# Fitting a minibinder to a CHAD domain

How can a helix suit a surface that is both charged and greasy? This site on a CHAD domain-containing protein from Azohydromonas mixes acidic side chains with nonpolar ones, and a binder must make up for the water it strips from any charge it covers.

Target sequence: MHTLWNTVRDDHQTIRIYLDKIEGLKRERPQLRCAALRELLAFVAARDAALAEVLPMAGAPAHAAQALQARRRACRHALFQGLRLEPHSADWWSFFADGRRRLMAGMRWEEMLLRRMSPPRDAEALLDAYVDRRERLLPHARAQLQRLQARPEPEEMPLPAAA

Starting minibinder, 88 residues: MKEKEFKKEIQKYIKKIKKFVKKVKKNPDDPDIIEKGYKKAKKLRKKVRKLAKKHPDYKEVGRELKRKFERNFRLIQIKFVFNKKKKK

Backbone model:
Amino acid sequence: MHTLWNTVRDDHQTIRIYLDKIEGLKRERPQLRCAALRELLAFVAARDAALAEVLPMAGAPAHAAQALQARRRACRHALFQGLRLEPHSADWWSFFADGRRRLMAGMRWEEMLLRRMSPPRDAEALLDAYVDRRERLLPHARAQLQRLQARPEPEEMPLPAAA
Amino acid sequence: MKEKEFKKEIQKYIKKIKKFVKKVKKNPDDPDIIEKGYKKAKKLRKKVRKLAKKHPDYKEVGRELKRKFERNFRLIQIKFVFNKKKKK
């Protein structure tokens, strides 16, 4: 099995754990639920940006990479809209449920795409680039999310950039 | 340092972080234990990264070991996120 694919699966498992735990908090500890969602969204954004850089180099067809990024953008948007609302509101849970559904489906689609791809010649270099980029982008995603939440009408959460 | 020594050193760190994971699992609702485990795990993470940086010639050998370490680190990090006391 391709080493990049194993690492993407690990990240998907991290995302699934966050989603399950946030859903399990329900009405209790609303500030913790929001803080956890904020951390999840920062991780998702950093991961999405790192994958967007690596997928073309790994040989993904341009249209498949573009379709994936559009799906991931919709996921981030849904989760971000929920994050702007009061944690007890029905709309918060509606946006979270929509974002969770989209994120789960998108992760399955990613895994299928990666399984069907031939291993690239530089697979280990691409894995290193993915991990390194995701880790470098994570604090920027946190900072960007904090700034966007402070604005009166943010449109959506764009992918983070380190430089 | 030789390749066998490099591998043994990272495996030592993996053993240590697994011990922190077990302690956090035994005390799932104790935020002080979880916070201590996370702080110790962060210090170990720095040591793993520093060791790997010192020995780029062992990059391929260390890659799966680093991945195993990172999986355990994520478990503790998630526990910390969800069991952190609110602080002002």
């Amino acid at each position: 099995m391709h080493t990049l694919w194993n690492t993407v699966r690990d990240d998907h498992q991290t995302i699934r754990i966050y989603l399950d735990k946030i859903e399990g908090l329900k009405r209790e500890r609303p500030q913790l639920r929001c803080a956890a969602l904020r951390e999840l969204l920062a991780f998702v954004a950093a991961r999405d940006a790192a994958l967007a850089e690596v997928l073309p180099m790994a040989g993904a067809p341009a249209h498949a990479a573009q379709a994936l990024q559009a799906r991931r953008r919709a996921c981030r948007h849904a989760l971000f809209q929920g994050l702007r609302l009061e944690p007890h509101s029905a709309d918060w849970w509606s946006f979270f449920a929509d974002g969770r559904r989209r994120l789960m489906a998108g992760m399955r689609w990613e895994e299928m795409l990666l399984r069907r791809m031939s291993p690239p010649r530089d697979a280990e270099a691409l894995l290193d680039a993915y991990v390194d980029r995701r880790e470098r982008l994570l604090p920027h995603a946190r900072a960007q999310l904090q700034r966007l939440q402070a604005r009166p009408e943010p449109e959506e959460m764009p992918l983070p950039a380190a430089a | 340092m030789k390749e066998k020594e490099f591998k043994k050193e990272i495996q030592k760190y993996i053993k240590k972080i697994k011990k922190f994971v077990k302690k956090v699992k035994k005390n799932p609702d104790d935020p002080d234990i979880i916070e201590k485990g996370y702080k110790k795990a962060k210090k170990l993470r720095k040591k793993v990264r520093k060791l790997a940086k010192k020995h780029p010639d062992y990059k391929e050998v260390g890659r799966e070991l680093k991945r195993k370490f990172e999986r355990n680190f994520r478990l503790i990090q998630i526990k910390f996120v969800f069991n952190k006391k609110k602080k002002k």

All structures and binding outcomes here are computed predictions, and none comes from an assay. Each variant makes replacements in the working design, meaning the best binder so far.

## 1. R45K+F82R

Binder Arg45, in helix 2, forms a salt bridge with target Glu135. Binder Phe82, in helix 3, nestles among target Tyr18, Lys21, Ile22, Leu25 and Ala36. What happens when they become lysine and arginine?

Prediction: Binding is greatly reduced, and no reliable complex emerges. Lysine preserves the charge at 45, so the likelier cause is arginine's charge entering a largely nonpolar pocket.

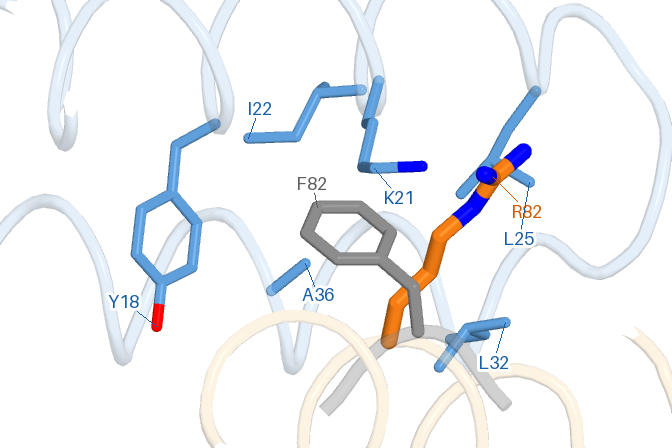
F82R overlaid on the earlier pose, with the old side chain gray, the new one orange, and target Tyr18, Lys21, Ile22 and Leu25 blue. Dashes in these pictures mark polar contacts in a single prediction; the text goes by what most predictions agree on, which may be fewer bonds.

## 2. F82Y+K86A

Binder Phe82 occupies that pocket, while loop residue Lys86 grazes target Gln31. How do tyrosine and alanine compare?

Prediction: The variant is far inferior by the score, with no dependable placement. Tyrosine keeps the ring, but its hydroxyl may be costly to bury. The loop replacement could also contribute.

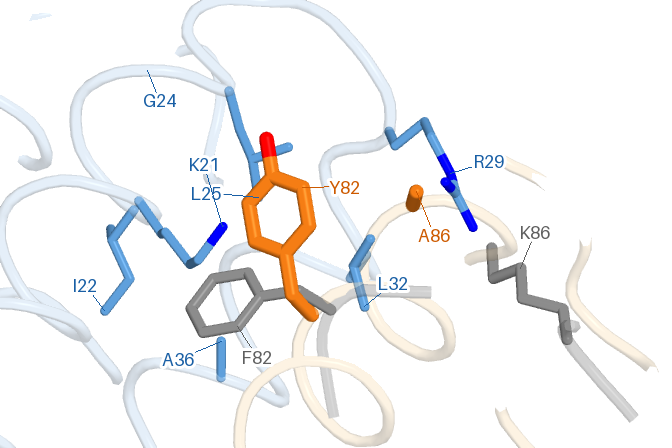
F82Y+K86A overlaid on the earlier pose, near target Lys21, Leu25, Arg29 and Leu32.

## 3. K59H+I78L

In binder helix 3, Lys59 brushes target Asp128, and Ile78 rests against target Ile17, Tyr18 and Lys21. What do histidine and leucine do here?

Prediction: Binding is sharply reduced, and the binder's position is uncertain. Leucine is as greasy as isoleucine but branches differently, so shape may matter at 78, although the lost charge at 59 is another candidate.

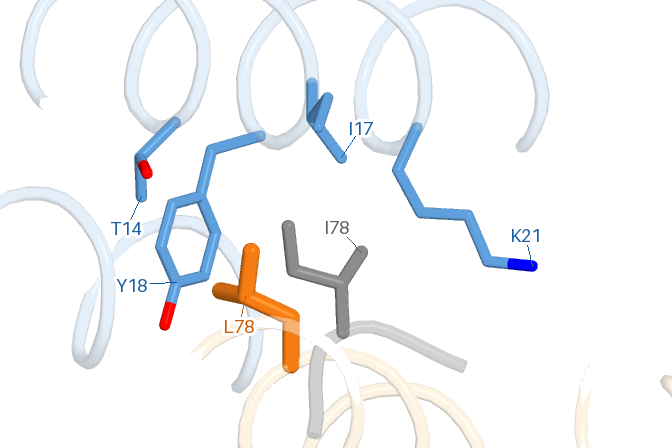
I78L beside target Thr14, Ile17, Tyr18 and Lys21.

## 4. F82Q+K86L

Glutamine replaces the binder's pocket residue Phe82, and leucine replaces its Lys86, at the edge of target Gln31. What follows?

Prediction: Binding is again much reduced, without a trustworthy structure. A polar amide is probably a poor substitute for a nonpolar ring, though its effect is not isolated.

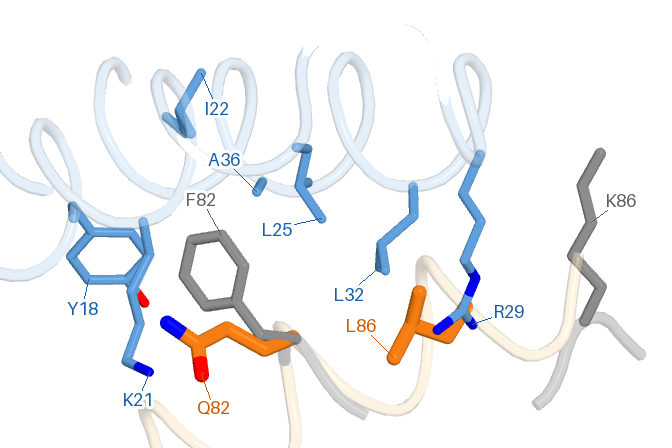
F82Q+K86L overlaid on the earlier pose, near target Tyr18, Leu25, Arg29 and Leu32.

## 5. E60I+Q77L

In binder helix 3, Glu60 lies near the like charge of target Glu124, and Gln77 skims target Arg142. What if both become nonpolar?

Prediction: This pair is far inferior by the score and finds no clear binding arrangement. Removing an apparent repulsion is not enough, and the old contacts do not explain the loss.

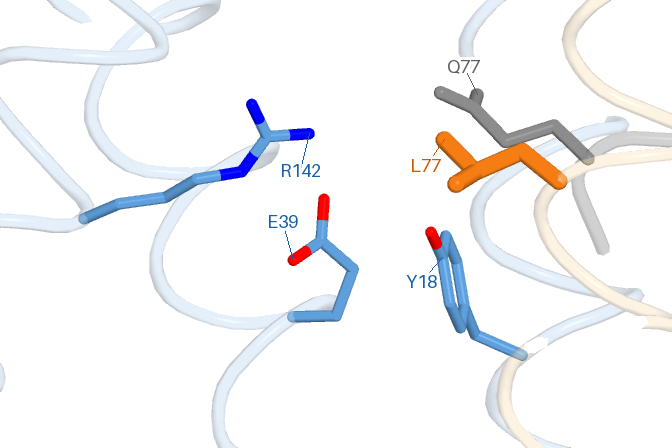
Q77L beside target Tyr18, Glu39 and Arg142.

## 6. K84G+K88E

Lys84 and Lys88, in the binder's terminal loop, make no lasting contact with the target. Do glycine and glutamate make a difference?

Prediction: Binding is improved, and both replacements enter the working design. Neither new residue holds a steady contact, so contacts offer no explanation. Less crowding of positive charge in the lysine-rich tail is one possibility.

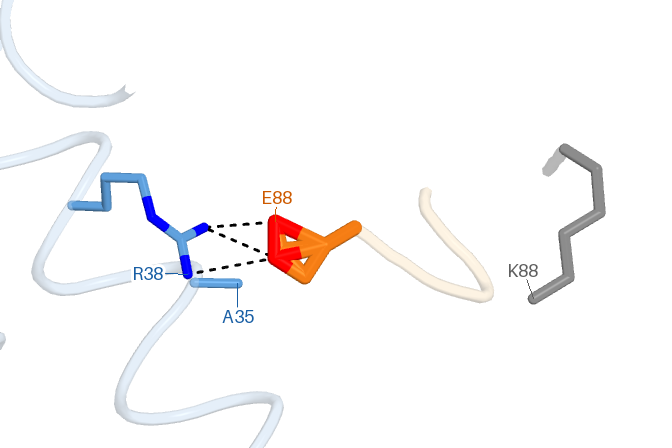
K88E near target Ala35 and Arg38, with the old binder overlaid on the new pose.

## 7. R67E+V81P

In binder helix 3, Arg67 touches target Asn6 and forms a salt bridge with target Asp10, while Val81 meets target Tyr18, Ala36 and Glu39. How do glutamate and proline fare?

Prediction: Binding is greatly reduced, leaving no credible complex. Glutamate could repel target Asp10, and proline, lacking a backbone NH, could distort the helix. Either might suffice.

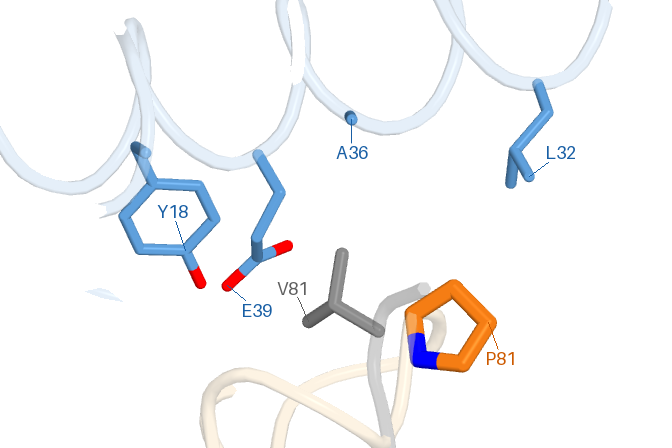
V81P overlaid on the earlier pose, near target Tyr18, Leu32, Ala36 and Glu39.

## 8. R71F

Binder Arg71, in helix 3, leans on target Asp10 without a salt bridge. What does phenylalanine do in its place?

Prediction: The variant is superior by the score and becomes the working design. The ring lies against target Asp10 and Gln13. Nearby, binder Arg74 trades its salt bridge with target Glu135 for one with Asp11, and gains packing and a hydrogen bond with target Thr14. The benefit may come from both the ring's fit and this rearrangement.

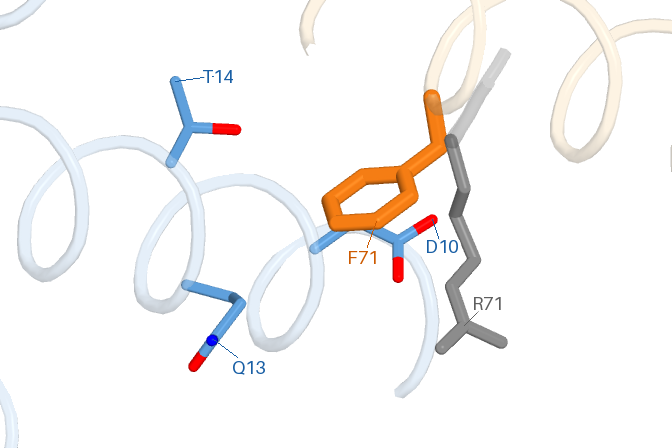
R71F beside target Asp10, Gln13 and Thr14.

## 9. F82H+G84A

Binder Phe82 still fills its pocket, and loop residue Gly84 just reaches target Arg29. What comes of histidine and alanine?

Prediction: Binding is strongly reduced, with no settled placement. Histidine is aromatic but smaller and more polar, suggesting that a ring alone is insufficient. Losing glycine's flexibility may matter too.

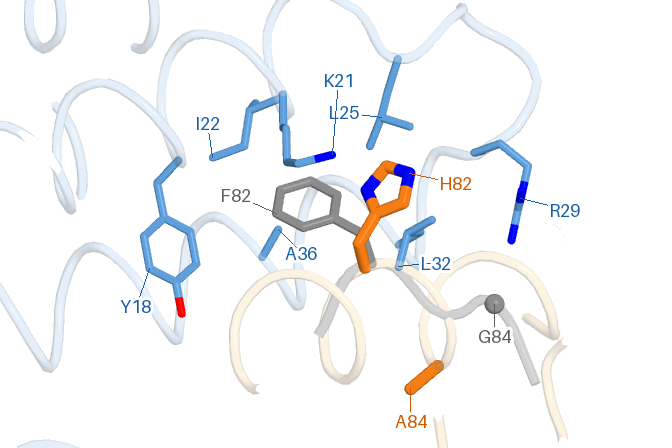
F82H+G84A overlaid on the earlier pose, near target Tyr18, Leu25, Arg29 and Ala36.

## 10. R49K+R63N

Binder Arg49, in helix 2, pairs with target Glu135. Binder Arg63, in helix 3, lies against target Glu124 and Leu127 and forms a salt bridge with Asp128. What is the effect of lysine and asparagine?

Prediction: Binding is improved, and both are carried forward. Lys49 keeps the salt bridge, while Asn63 gives up its predecessor's, hydrogen-bonds to target Glu124 and still touches Leu127. Binder Lys59 now meets target Glu124, binder Glu64 hydrogen-bonds to target Thr3, and binder Glu70 is no longer close to target Glu135. A shorter residue at 63 may let the helix settle better, but neither replacement is tested alone.

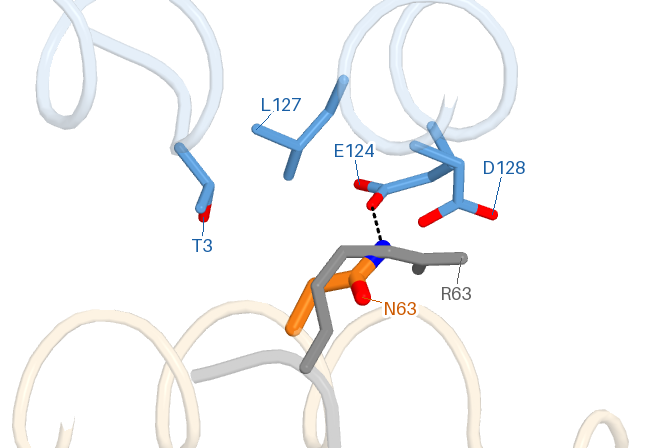
R63N beside target Thr3, Glu124, Leu127 and Asp128.

## 11. E64D+N72S

In binder helix 3, Glu64 makes that hydrogen bond to target Thr3, and Asn72 has no steady target partner. What if both are shortened?

Prediction: The result is inferior by the score. Asp64 only grazes target Thr3, and Ser72 gains no stable contact. Aspartate probably lacks the reach for the hydrogen bond, and both new residues may favor a helix only weakly.

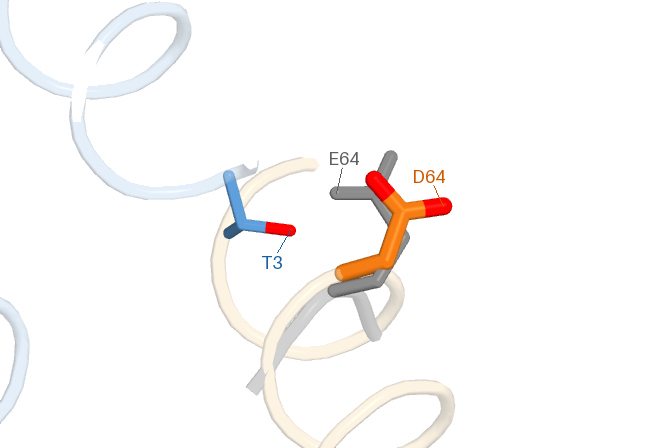
E64D beside target Thr3.

## 12. E60V

Binder Glu60, in helix 3, presses against target Glu124 despite their shared charge. How does valine compare?

Prediction: Binding is greatly reduced. Valine still touches target Glu124, but binder Glu64 loses its hydrogen bond to target Thr3. Valine and the isoleucine of variant 5 both branch next to the backbone and are nonpolar, which may unsettle this polar stretch of helix.

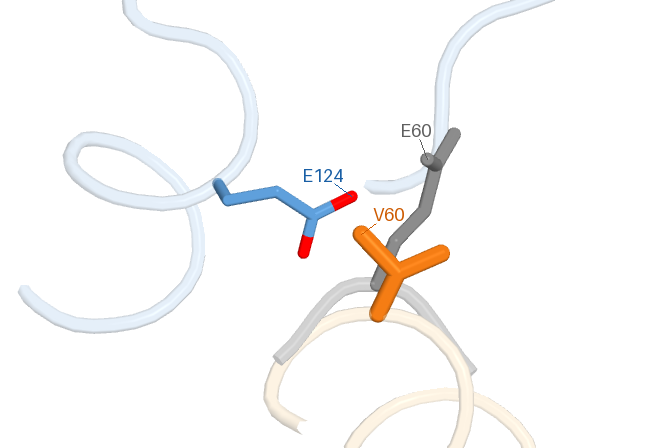
E60V beside target Glu124.

## 13. K66E+R67L

In binder helix 3, Lys66 lightly contacts target Asp128, while Arg67 stretches across target Thr3, Asn6 and Thr7 and pairs with Asp10. What do glutamate and leucine bring?

Prediction: The variant is far inferior by the score and cannot be placed reliably. As in variant 7, position 67 loses the positive charge that suits target Asp10, a plausible shared cause. Binder Glu66 might also repel target Asp128.

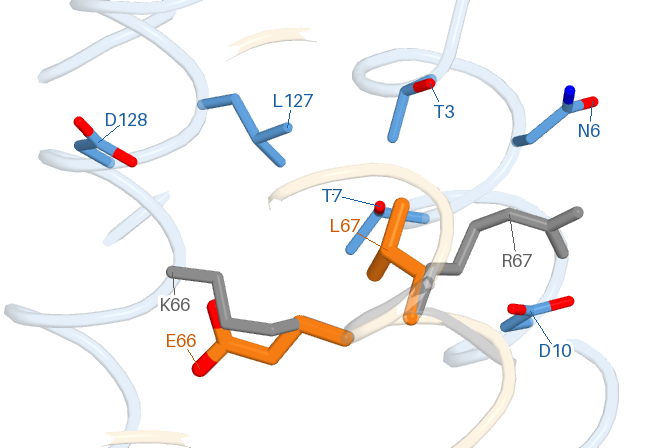
K66E+R67L overlaid on the earlier pose, near target Asn6, Thr7, Asp10 and Asp128.

## 14. R74N

Binder Arg74, in helix 3, pairs with target Asp11, hydrogen-bonds to Thr14 and touches Phe43, but sits near the target's positive Arg134. What changes with asparagine?

Prediction: Binding is reduced. Asn74 retains the hydrogen bond and packing with target Thr14 but loses Asp11 and Phe43. Arginine's charge and reach seem to outweigh any repulsion.

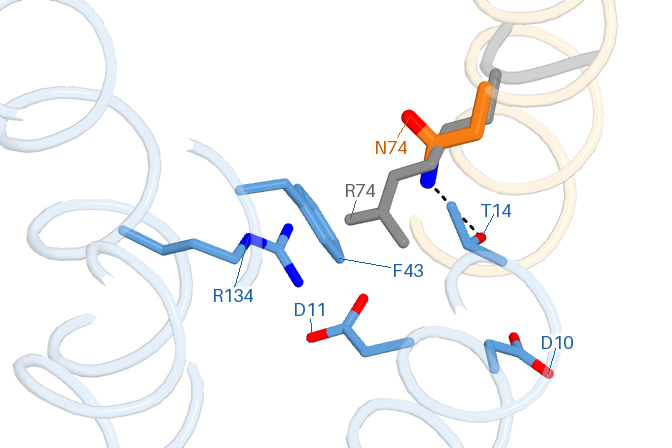
R74N beside target Asp11, Thr14, Phe43 and Arg134.

## 15. F82V

Binder Phe82 contacts target Tyr18, Lys21, Ile22, Leu25 and Ala36. How does a smaller nonpolar side chain fare?

Prediction: Binding is much reduced. Valine picks up target Leu32 but loses Tyr18 and Ile22. Binder Phe71 shifts from target Asp10 to Ile17, and binder Arg74 loses its bonds to target Asp11 and Thr14. This lone replacement suggests that the pocket needs bulk as well as nonpolar character, and that underfilling it disturbs contacts along the helix.

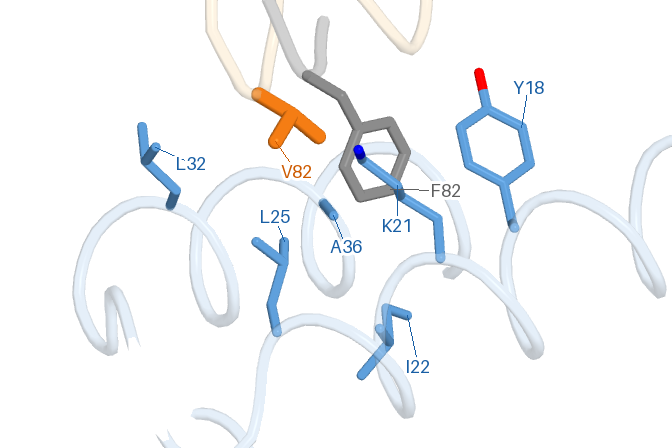
F82V beside target Tyr18, Ile22, Leu25 and Leu32.

## What this target wants

The best design overall is variant 10, carrying R49K+R63N+R71F+K84G+K88E. Its predicted binding is greatly improved over the start, and its interface is modelled with confidence.

Final sequence: MKEKEFKKEIQKYIKKIKKFVKKVKKNPDDPDIIEKGYKKAKKLRKKVKKLAKKHPDYKEVGNELKRKFEFNFRLIQIKFVFNGKKKE

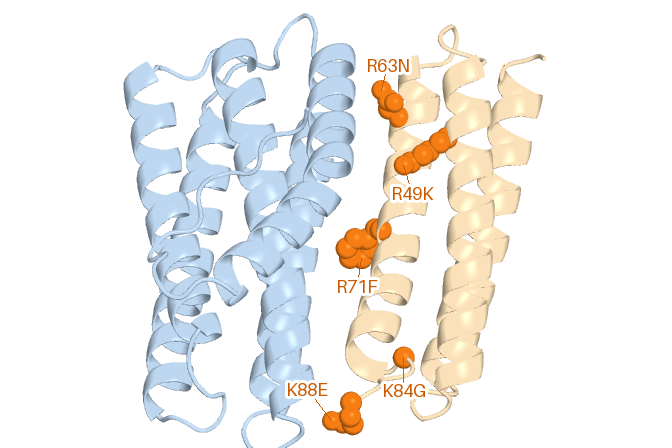
The final complex, with the target pale blue, the binder pale orange and side chains that differ from the start as orange spheres.

The predictions favor an interface carried by binder helix 3. At one end, Phe82 supplies a large nonpolar ring, supported by Ile78 and Val81. In the middle, Phe71 provides packing, while the long, positive Arg67 and Arg74 reach target Asp10 and Asp11. At the other end, binder Asn63 and Glu64 make hydrogen bonds, and Lys59 pairs with target Asp128. From helix 2, positive side chains at 45 and 49 meet target Glu135.

The predictions argue against shrinking binder position 82, giving up arginine at 74, or putting valine at 60 to remove an apparent charge conflict. With less certainty, because the replacements come in pairs, they favor a less positive tail and disfavor polar groups at 82, leucine at 78, proline at 81, a shorter acid at 64 and loss of the positive charge at 67.